User: The target is an F-box domain-containing protein from Hibiscus: MTTADSSAEETRQQPEKQVPEWSDIPRDIVERVIGYLNWTDRIRIRAVCKAWSTPNHHVPGISKVPWALKINYGEYRLLDPFSGEYIIKDSSIWKEYLVKHFARPCASAYGWILLRKSLFYLQTERLFLYSPFTTEVIKLPDIGVPLPVLPMHQVYAFSLNATSPKCVIFLLHLRRYKINIKLCSAGDHSWKSFEFNCGFDNPCGECAVNAVYAKGVFYCVFTGGQLGAFDVELEEWSILADHPLPGFPTISANLIASGADLWLLNRHVFQSFKLFKFDFSEMRWVYENNLNNRVLFIGTTSFSVAAVGVETSELADTIFCLDGPSYSVRRYGSTYRTSRESQLYRKCSEATEFGMVWIEIPSGGIWRANDLINAA

The starting minibinder is: NTKELKKKIKKEFKEEVDKAEFDELDDLVRKMLKKAKKNGLSDKELFELYIFAQKKAKIYLYKKFN

Computed backbone of the complex, before any changes:
């Protein structure tokens, strides 16, 4: 329901004495009302009034916590922590890319998901970018060789909003002492491949664990806590930290980029989680005693949100985790504690066939409300 | 394909994955999933076998980096 003025007028020759309900409301009042609503109610209001549903219309006051995308065979659902769960409706895209096929989430950023459509019985696999908010799909070129089947052998990231011509998709595979990196931009016809020596001793057969993008660089962490960097412009690989942290090695670590900062959360099965911040002047990981009034969302791609808004101030120092079909919540420094904050994402505890991924709300808002159907 | 053939293929997959060395596991999983598909397993059934293999690989890595 967005209005400039009375769009209720129709093809009639003479105006009727009707009071158009929504289109008569001044725009500044509409913006104020929208500002008090959660994301779902904003979608519903825009669906009710044609003037409010104008494409590219900005939605002010958007919550900064992510939604969860639930992945089931033939069905994807979005979970807004405040208003509930929605089924994604766009059947033409669903039939071609998502229905009847297993697709593995590989990375998430800017309201987009990098998905790997695995055809286990063929020699090739396909990657594509998908926005559940707009239902847009961007196909990526065939890689031409099989990617590793098991997830501990391949990490993924992408640099910008998928619609940006500067968006770069990054694949990294470590085998023994060799780093293989593949890059493409959206719209490219092929992948660019690089091979480097990994730059650290690898006597234990370390695996690539996680990758993130920040400010022109793809960072990758390995099971020992080693940190590598690929500079996109220079096309060069460097090791920033080549020493294992004592007691660190785990395949359950998560890398988080936040502004200029780079964090690493080491998730241990039987101990409290440990957070480290990378010190770029000393080129080492430094243990952090607290989340510095932030909320962490840990998953395929991980996010940090400041606990400073109305919706997030009570969530300070909370860690929300997705690990395949599993969901858990804890406060930093605790072991195995369920907090009352789990109520916000409680439907993440319900069974899912293929897992879940955190997805950021797009900065421009949600413009395709008619493509979401309330599942409840 | 019969229900019994699928059950045999699934059992063989799990046994071979349990025996495999970590360095060989990825190639083995790909080979056996291809075999399973040819014998009529659905993509959902293939995913379940993949999850089994993933769990085994995770356990190996946890023991190695314990």
């Amino acid at each position: 329901m967005t209005t400039a003025d009375s769009s209720a007028e129709e093809t009639r020759q003479q105006p009727e004495k009707q009071v158009p309900e929504w289109s008569d409301i001044p725009r500044d009042i509409v913006e104020r009302v929208i500002g008090y609503l959660n994301w779902t109610d904003r979608i519903r209001i825009r669906a009710v009034c044609k003037a409010w549903s104008t494409p590219n219309h900005h939605v002010p006051g958007i919550s900064k916590v992510p939604w969860a995308l639930k992945i089931n065979y033939g069905e994807y659902r979005l979970l807004d922590p405040f208003s509930g769960e929605y089924i994604i409706k766009d059947s033409s895209i669903w039939k071609e890319y998502l229905v009847k096929h297993f697709a593995r989430p590989c990375a998430s950023a800017y309201g987009w998901i990098l998905l790997r459509k695995s055809l286990f019985y063929l020699q090739t696999e396909r990657l594509f970018l998908y926005s559940p908010f707009t239902t847009e799909v961007i196909k990526l070129p065939d890689i031409g060789v099989p990617l590793p089947v098991l997830p501990m052998h391949q990490v993924y990231a992408f640099s910008l909003n998928a619609t940006s011509p500067k968006c770069v998709i990054f694949l990294l595979h470590l085998r023994r002492y060799k780093i293989n990196i593949k890059l493409c931009s959206a719209g490219d016809h092929s992948w660019k491949s690089f091979e480097f020596n990994c730059g650290f001793d690898n006597p234990c057969g370390e695996c690539a664990v996680n990758a993130v993008y920040a400010k022109g660089v793809f960072y990758c962490v390995f099971t020992g806590g080693q940190l590598g960097a690929f500079d996109v412009e220079l096309e060069e690989w460097s090791i920033l930290a080549d020493h294992p942290l004592p007691g660190f090695p785990t395949i359950s670590a998560n890398l988080i980029a936040s502004g200029a900062d780079l964090w690493l959360l080491n998730r241990h099965v039987f101990q409290s989680f440990k957070l480290f911040k990378f010190d770029f002047s000393e080129m080492r990981w430094v243990y952090e005693n607290n989340l510095n009034n932030r909320v962490l969302f840990i998953g395929t791609t991980s996010f940090s949100v400041a606990a400073v808004g109305v919706e997030t101030s009570e969530l300070a120092d909370t860690i929300f985790c997705l690990d395949g079909p599993s969901y858990s919540v804890r406060r930093y420094g605790s072991t195995y504690r369920t907090s009352r904050e789990s109520q916000l994402y409680r439907k993440c505890s319900e069974a899912t066939e293929f897992g879940m991924v955190w997805i950021e709300i797009p900065s421009g808002g949600i413009w395709r409300a008619n493509d979401l159907i309330n599942a409840a | 394909n019969t229900k019994e053939l699928k059950k045999k293929i699934k059992k063989e997959f799990k046994e071979e994955v349990d025996k495999a060395e970590f360095d060989e596991l990825d190639d083995l999983v790909r080979k056996m999933l291809k075999k399973a598909k040819k014998n009529g397993l659905s993509d959902k059934e293939l995913f379940e076998l993949y999850i089994f293999a993933q769990k085994k690989a995770k356990i190996y890595l946890y023991k190695k980096f314990n």

Where do they meet?

Model: The binder's second and third helices lie along the target's Leu147 to His153 stretch, flanked by Phe120, Arg104 and Ile251. The binder has 66 residues, and every higher number here belongs to the target. All structures and outcomes are computed predictions, not laboratory measurements. Each mutant is compared with the template, the best design so far.

User: What would you anticipate from serine in place of Asp26 and arginine in place of Lys58?

Model: Essentially no predicted change, so the template stays. Ser26 preserves hydrogen bonds to the target's backbone at Val149 and Leu150 and adds one to His153. Arg58 keeps the salt bridge to Asp323 but leaves Ile251.

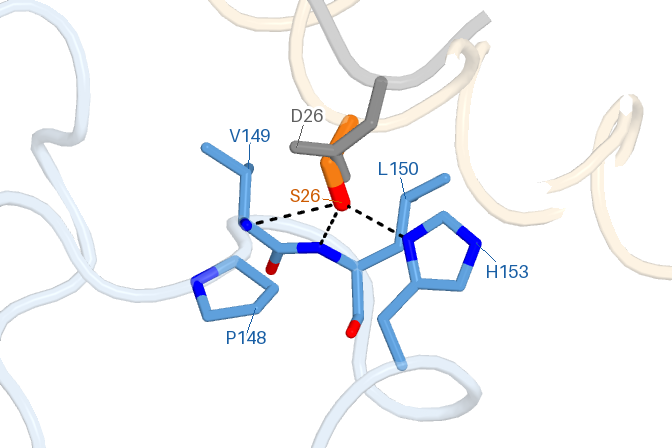
Serine in place of Asp26 near target Val149, Leu150 and His153, with the old side chain gray, the new orange and target residues blue. In every panel, a dashed line is a polar contact in that particular model; the text follows the consensus of the predictions, so the two can differ.

User: Does affinity fall with isoleucine in place of Val29 and Phe47, valine in place of Tyr50 and phenylalanine in place of Leu61?

Model: Yes, predicted affinity falls sharply. On the third helix, Tyr50 hydrogen-bonds to Arg104 and rests against Phe120 and Val149 to Pro151, whereas the shorter valine makes no lasting contact. That loss is a plausible cause, though not isolated.

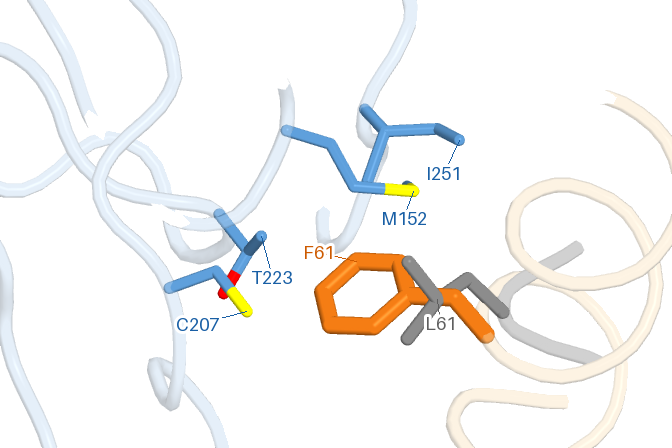
Phenylalanine in place of Leu61, near target Met152, Cys207 and Ile251.

User: Do tyrosine in place of Asp23 and serine in place of Asp26 favour or disfavour binding?

Model: Neither, as modelled. Ser26 again preserves the backbone bonds. Unlike aspartate, Tyr23 engages target Arg175, Arg176 and Glu206, yet the added contacts bring no evident benefit.

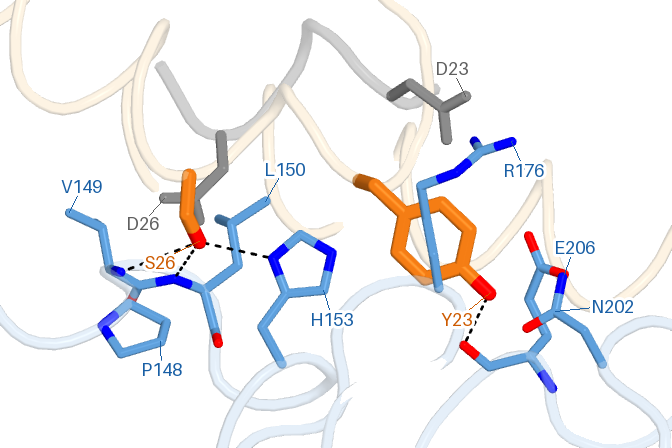
Tyrosine in place of Asp23 and serine in place of Asp26, near target His153, Arg176 and Glu206.

User: What would you expect from glutamine in place of Tyr50 and tyrosine in place of Phe65?

Model: A predicted improvement, and this mutant becomes the template. Gln50 trades the Arg104 bond and most ring contacts for hydrogen bonds to the backbone of Ser118 and Phe120. Tyr65 adds bonds to Glu206 and the Pro203 backbone. Either mutation may help by pairing with polar groups in these target loops.

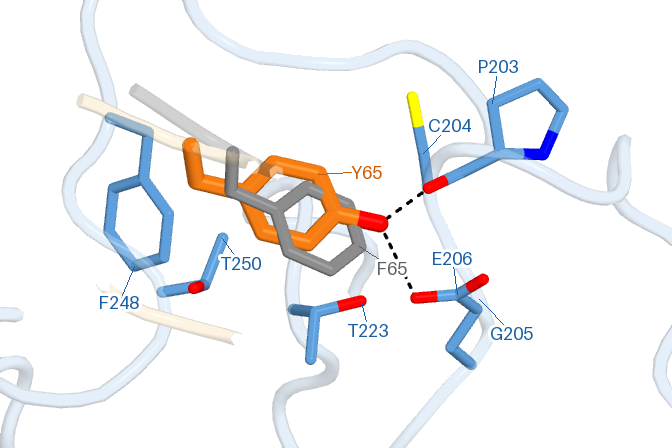
Tyrosine in place of Phe65, near target Pro203, Glu206 and Thr223.

User: Is affinity lower with tyrosine in place of Leu33, phenylalanine in place of Lys44, tryptophan in place of Ala57 and glutamine in place of Tyr65?

Model: Yes, it is predicted to be far lower. The mutant cannot be placed reliably, so contacts offer no explanation. Tryptophan might crowd target Met152, where alanine fits.

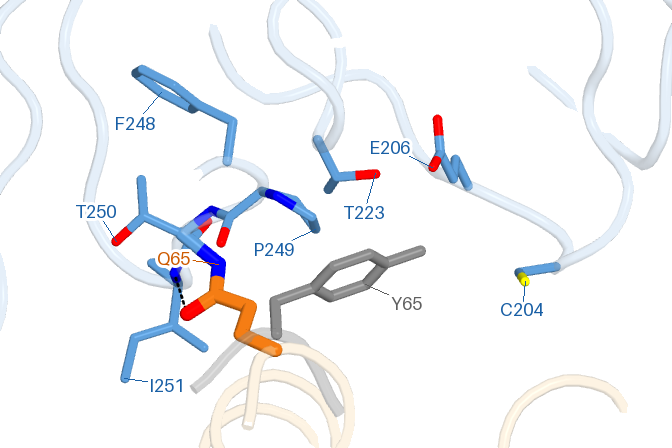
Glutamine in place of Tyr65, near target Glu206, Thr223 and Pro249.

User: Comment on isoleucine in place of Asp26, lysine in place of Arg30, leucine in place of Lys37 and serine in place of Asn66.

Model: Together they strongly disfavour predicted binding. The second helix loses its hydrogen bonds to the target's backbone at Leu147, Val149 and Leu150, and Ser66 lets go of His268. Isoleucine's side chain cannot hydrogen-bond, which probably contributes.

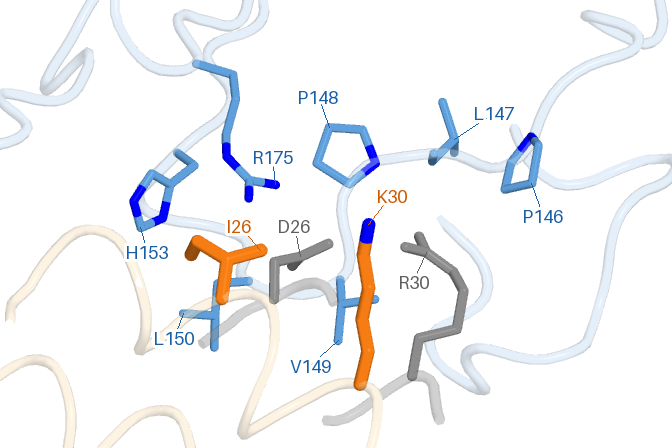
Isoleucine in place of Asp26 and lysine in place of Arg30, near target Leu147 to Leu150.

User: What happens with glutamine in place of Glu24, tryptophan in place of Leu33, valine in place of Lys34 and glutamine in place of Tyr62?

Model: A large predicted decline. Gln24 loses the salt bridge to Arg176, Val34 only grazes Phe120, and Gln62 hardly reaches Ile251. Trp33 still meets Phe120, but the scattered losses may add up.

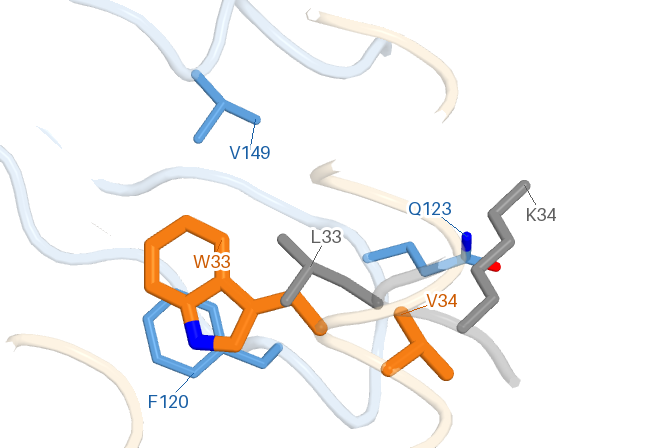
Tryptophan in place of Leu33 and valine in place of Lys34, near target Phe120.

User: Is less affinity retained with tyrosine in place of Glu24 and glutamine in place of Asp27?

Model: Yes, less is predicted. Glu24 and Asp27 form salt bridges with target Arg176 and Arg175 respectively. Neither neutral replacement holds a contact, suggesting that negative charge suits this patch.

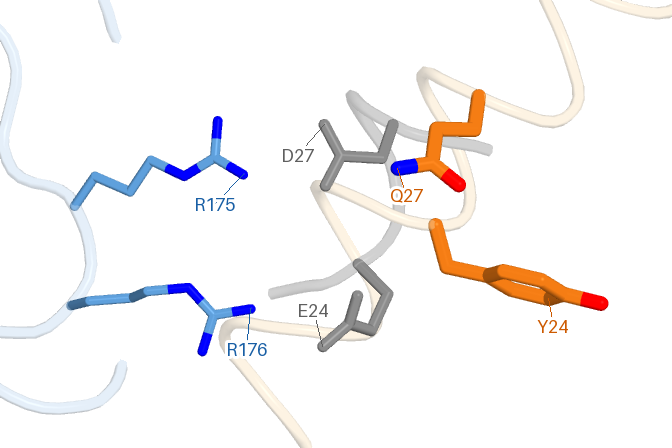
Tyrosine in place of Glu24 and glutamine in place of Asp27, near target Arg175 and Arg176.

User: Comment on serine in place of Asp26, alanine in place of Val29, leucine in place of Ile51 and glutamate in place of Gln54.

Model: They favour predicted binding, and all four enter the template. Glu54 stays against Pro151 and gains a salt bridge to Arg104. Ala29 touches Leu150 as well as Val149, Ser26 adds its His153 bond, and Leu51 remains peripheral. The new charge pair plausibly helps, though no mutation is isolated.

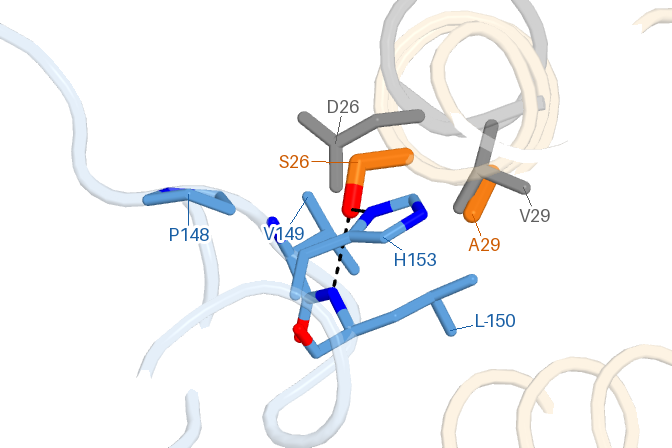
Serine in place of Asp26 and alanine in place of Val29, near target Val149, Leu150 and His153.

User: What would you anticipate from tyrosine in place of Leu33, methionine in place of Lys34, leucine in place of Lys37 and isoleucine in place of Leu61?

Model: A steep computed decline. Positions 34 and 37 lose target Phe120 and touch only Tyr121, while Tyr33 and Ile61 keep their predecessors' partners. Poorer coverage of the Phe120 ring may be part of the reason.

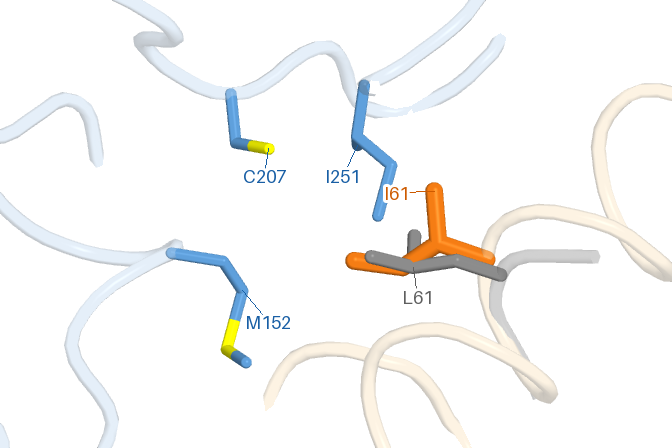
Isoleucine in place of Leu61, near target Met152, Cys207 and Ile251.

User: Does affinity drop with aspartate in place of Glu54 and lysine in place of Leu61?

Model: Yes, modelled affinity drops greatly. Asp54 keeps the Arg104 bridge and Lys61 still meets Ile251, so contacts explain little, though Tyr65 loses a bond to Thr223. A charge beside nonpolar Cys207 and Ile251 could be costly.

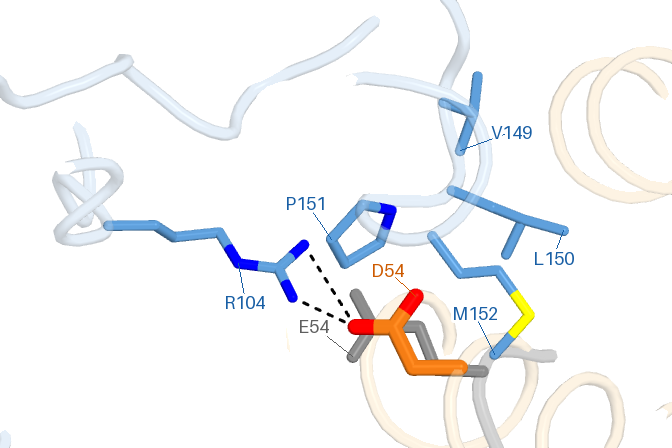
Aspartate in place of Glu54, near target Arg104 and Pro151.

User: Do glutamate in place of Lys8 and arginine in place of Lys58 favour or disfavour binding?

Model: Neither, by prediction, so the template stays. Position 8, on the first helix, has no lasting target contact either way, and Arg58 leans on Met152 just as lysine does.

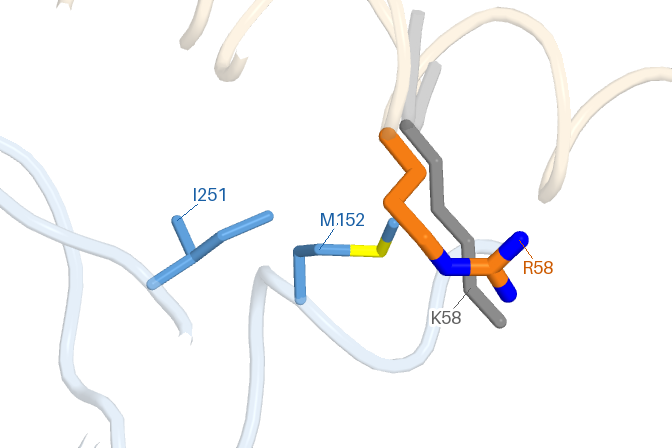
Arginine in place of Lys58, near target Met152 and Ile251.

User: What follows from asparagine in place of Glu21, tryptophan in place of Leu25, isoleucine in place of Glu54 and valine in place of Ala57?

Model: A large predicted decline. Ile54 still touches Pro151 but cannot pair with Arg104, which may outweigh Val57's added contact with Leu150. Positions 21 and 25 make little or no contact before or after.

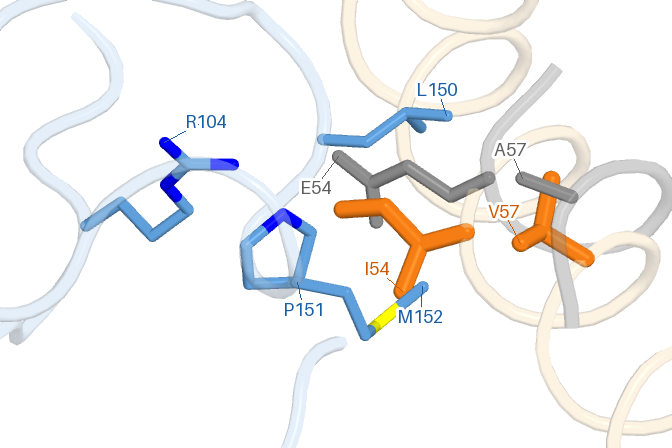
Isoleucine in place of Glu54 and valine in place of Ala57, near target Arg104, Pro151 and Met152.

User: Is affinity lower with phenylalanine in place of Ser26, tyrosine in place of Lys44 and Glu54, and histidine in place of Tyr65?

Model: Yes, much lower in the prediction. No dependable bound arrangement emerges, so the cause is uncertain. Rings at 26 and 54 would presumably sacrifice serine's hydrogen bonds and glutamate's salt bridge.

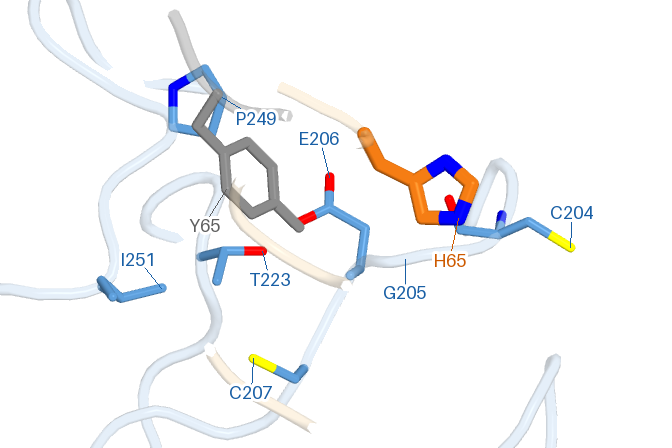
Histidine in place of Tyr65, laid onto the template's pose near target Glu206, Thr223 and Ile251.

User: Comment on tryptophan in place of Phe22 and isoleucine in place of Phe47.

Model: They strongly disfavour modelled binding. Trp22 still touches His153 but loses Met152, Cys207 and its own backbone's bond to His153. Ile47 keeps Phe102 while exchanging Arg104 and Ser118 for Leu119 and Phe354. Phenylalanine's shape seems to suit one or both sites better.

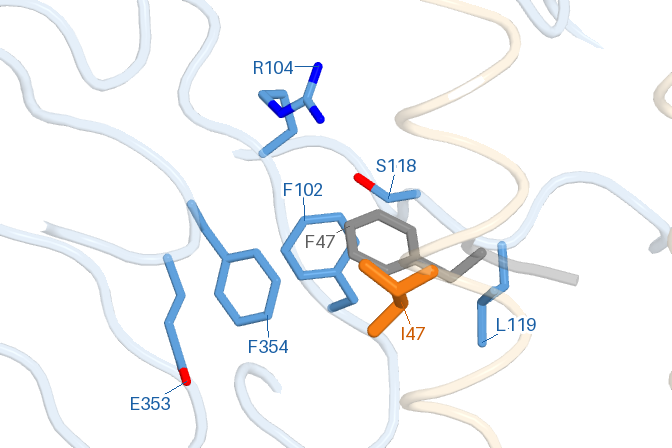
Isoleucine in place of Phe47, near target Phe102, Arg104 and Phe354.

User: Which design comes out best?

Model: The template carrying Ser26, Ala29, Gln50, Leu51, Glu54 and Tyr65, with a confidently modelled interface and predicted binding far better than the start: NTKELKKKIKKEFKEEVDKAEFDELSDLARKMLKKAKKNGLSDKELFELQLFAEKKAKIYLYKKYN

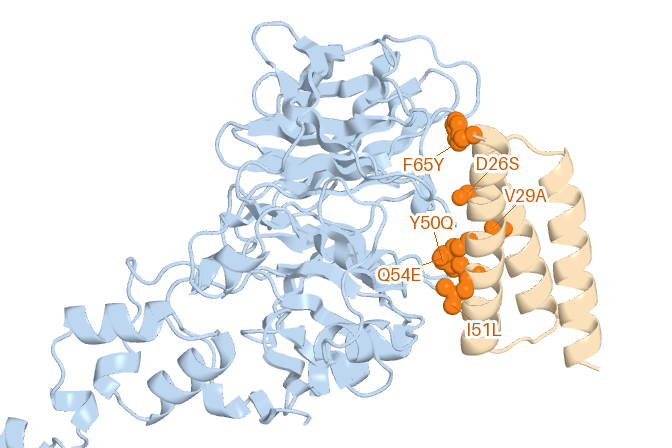
The final complex, with the target pale blue, the binder pale orange and side chains differing from the start as orange spheres.

User: What does this target want from a binder?

Model: The predictions favour hydrogen bonds to the target's backbone around Val149, from serine or aspartate at binder position 26, arginine at 30 and glutamine at 50. They favour glutamate at 54 facing Arg104, and acidic side chains near Arg175 and Arg176. Packing comes from phenylalanines at 22 and 47, alanines at 29 and 57, Leu61 and Tyr65 beside Ile251, and Leu33, Lys34 and Lys37 around Phe120.

Because the mutations come in groups, each preference is an inference. With that caution, the predictions argue against nonpolar side chains at 26, 50 or 54, aromatic rings at 33, larger residues at 57, replacing Leu61, and neutralizing 24 and 27 together.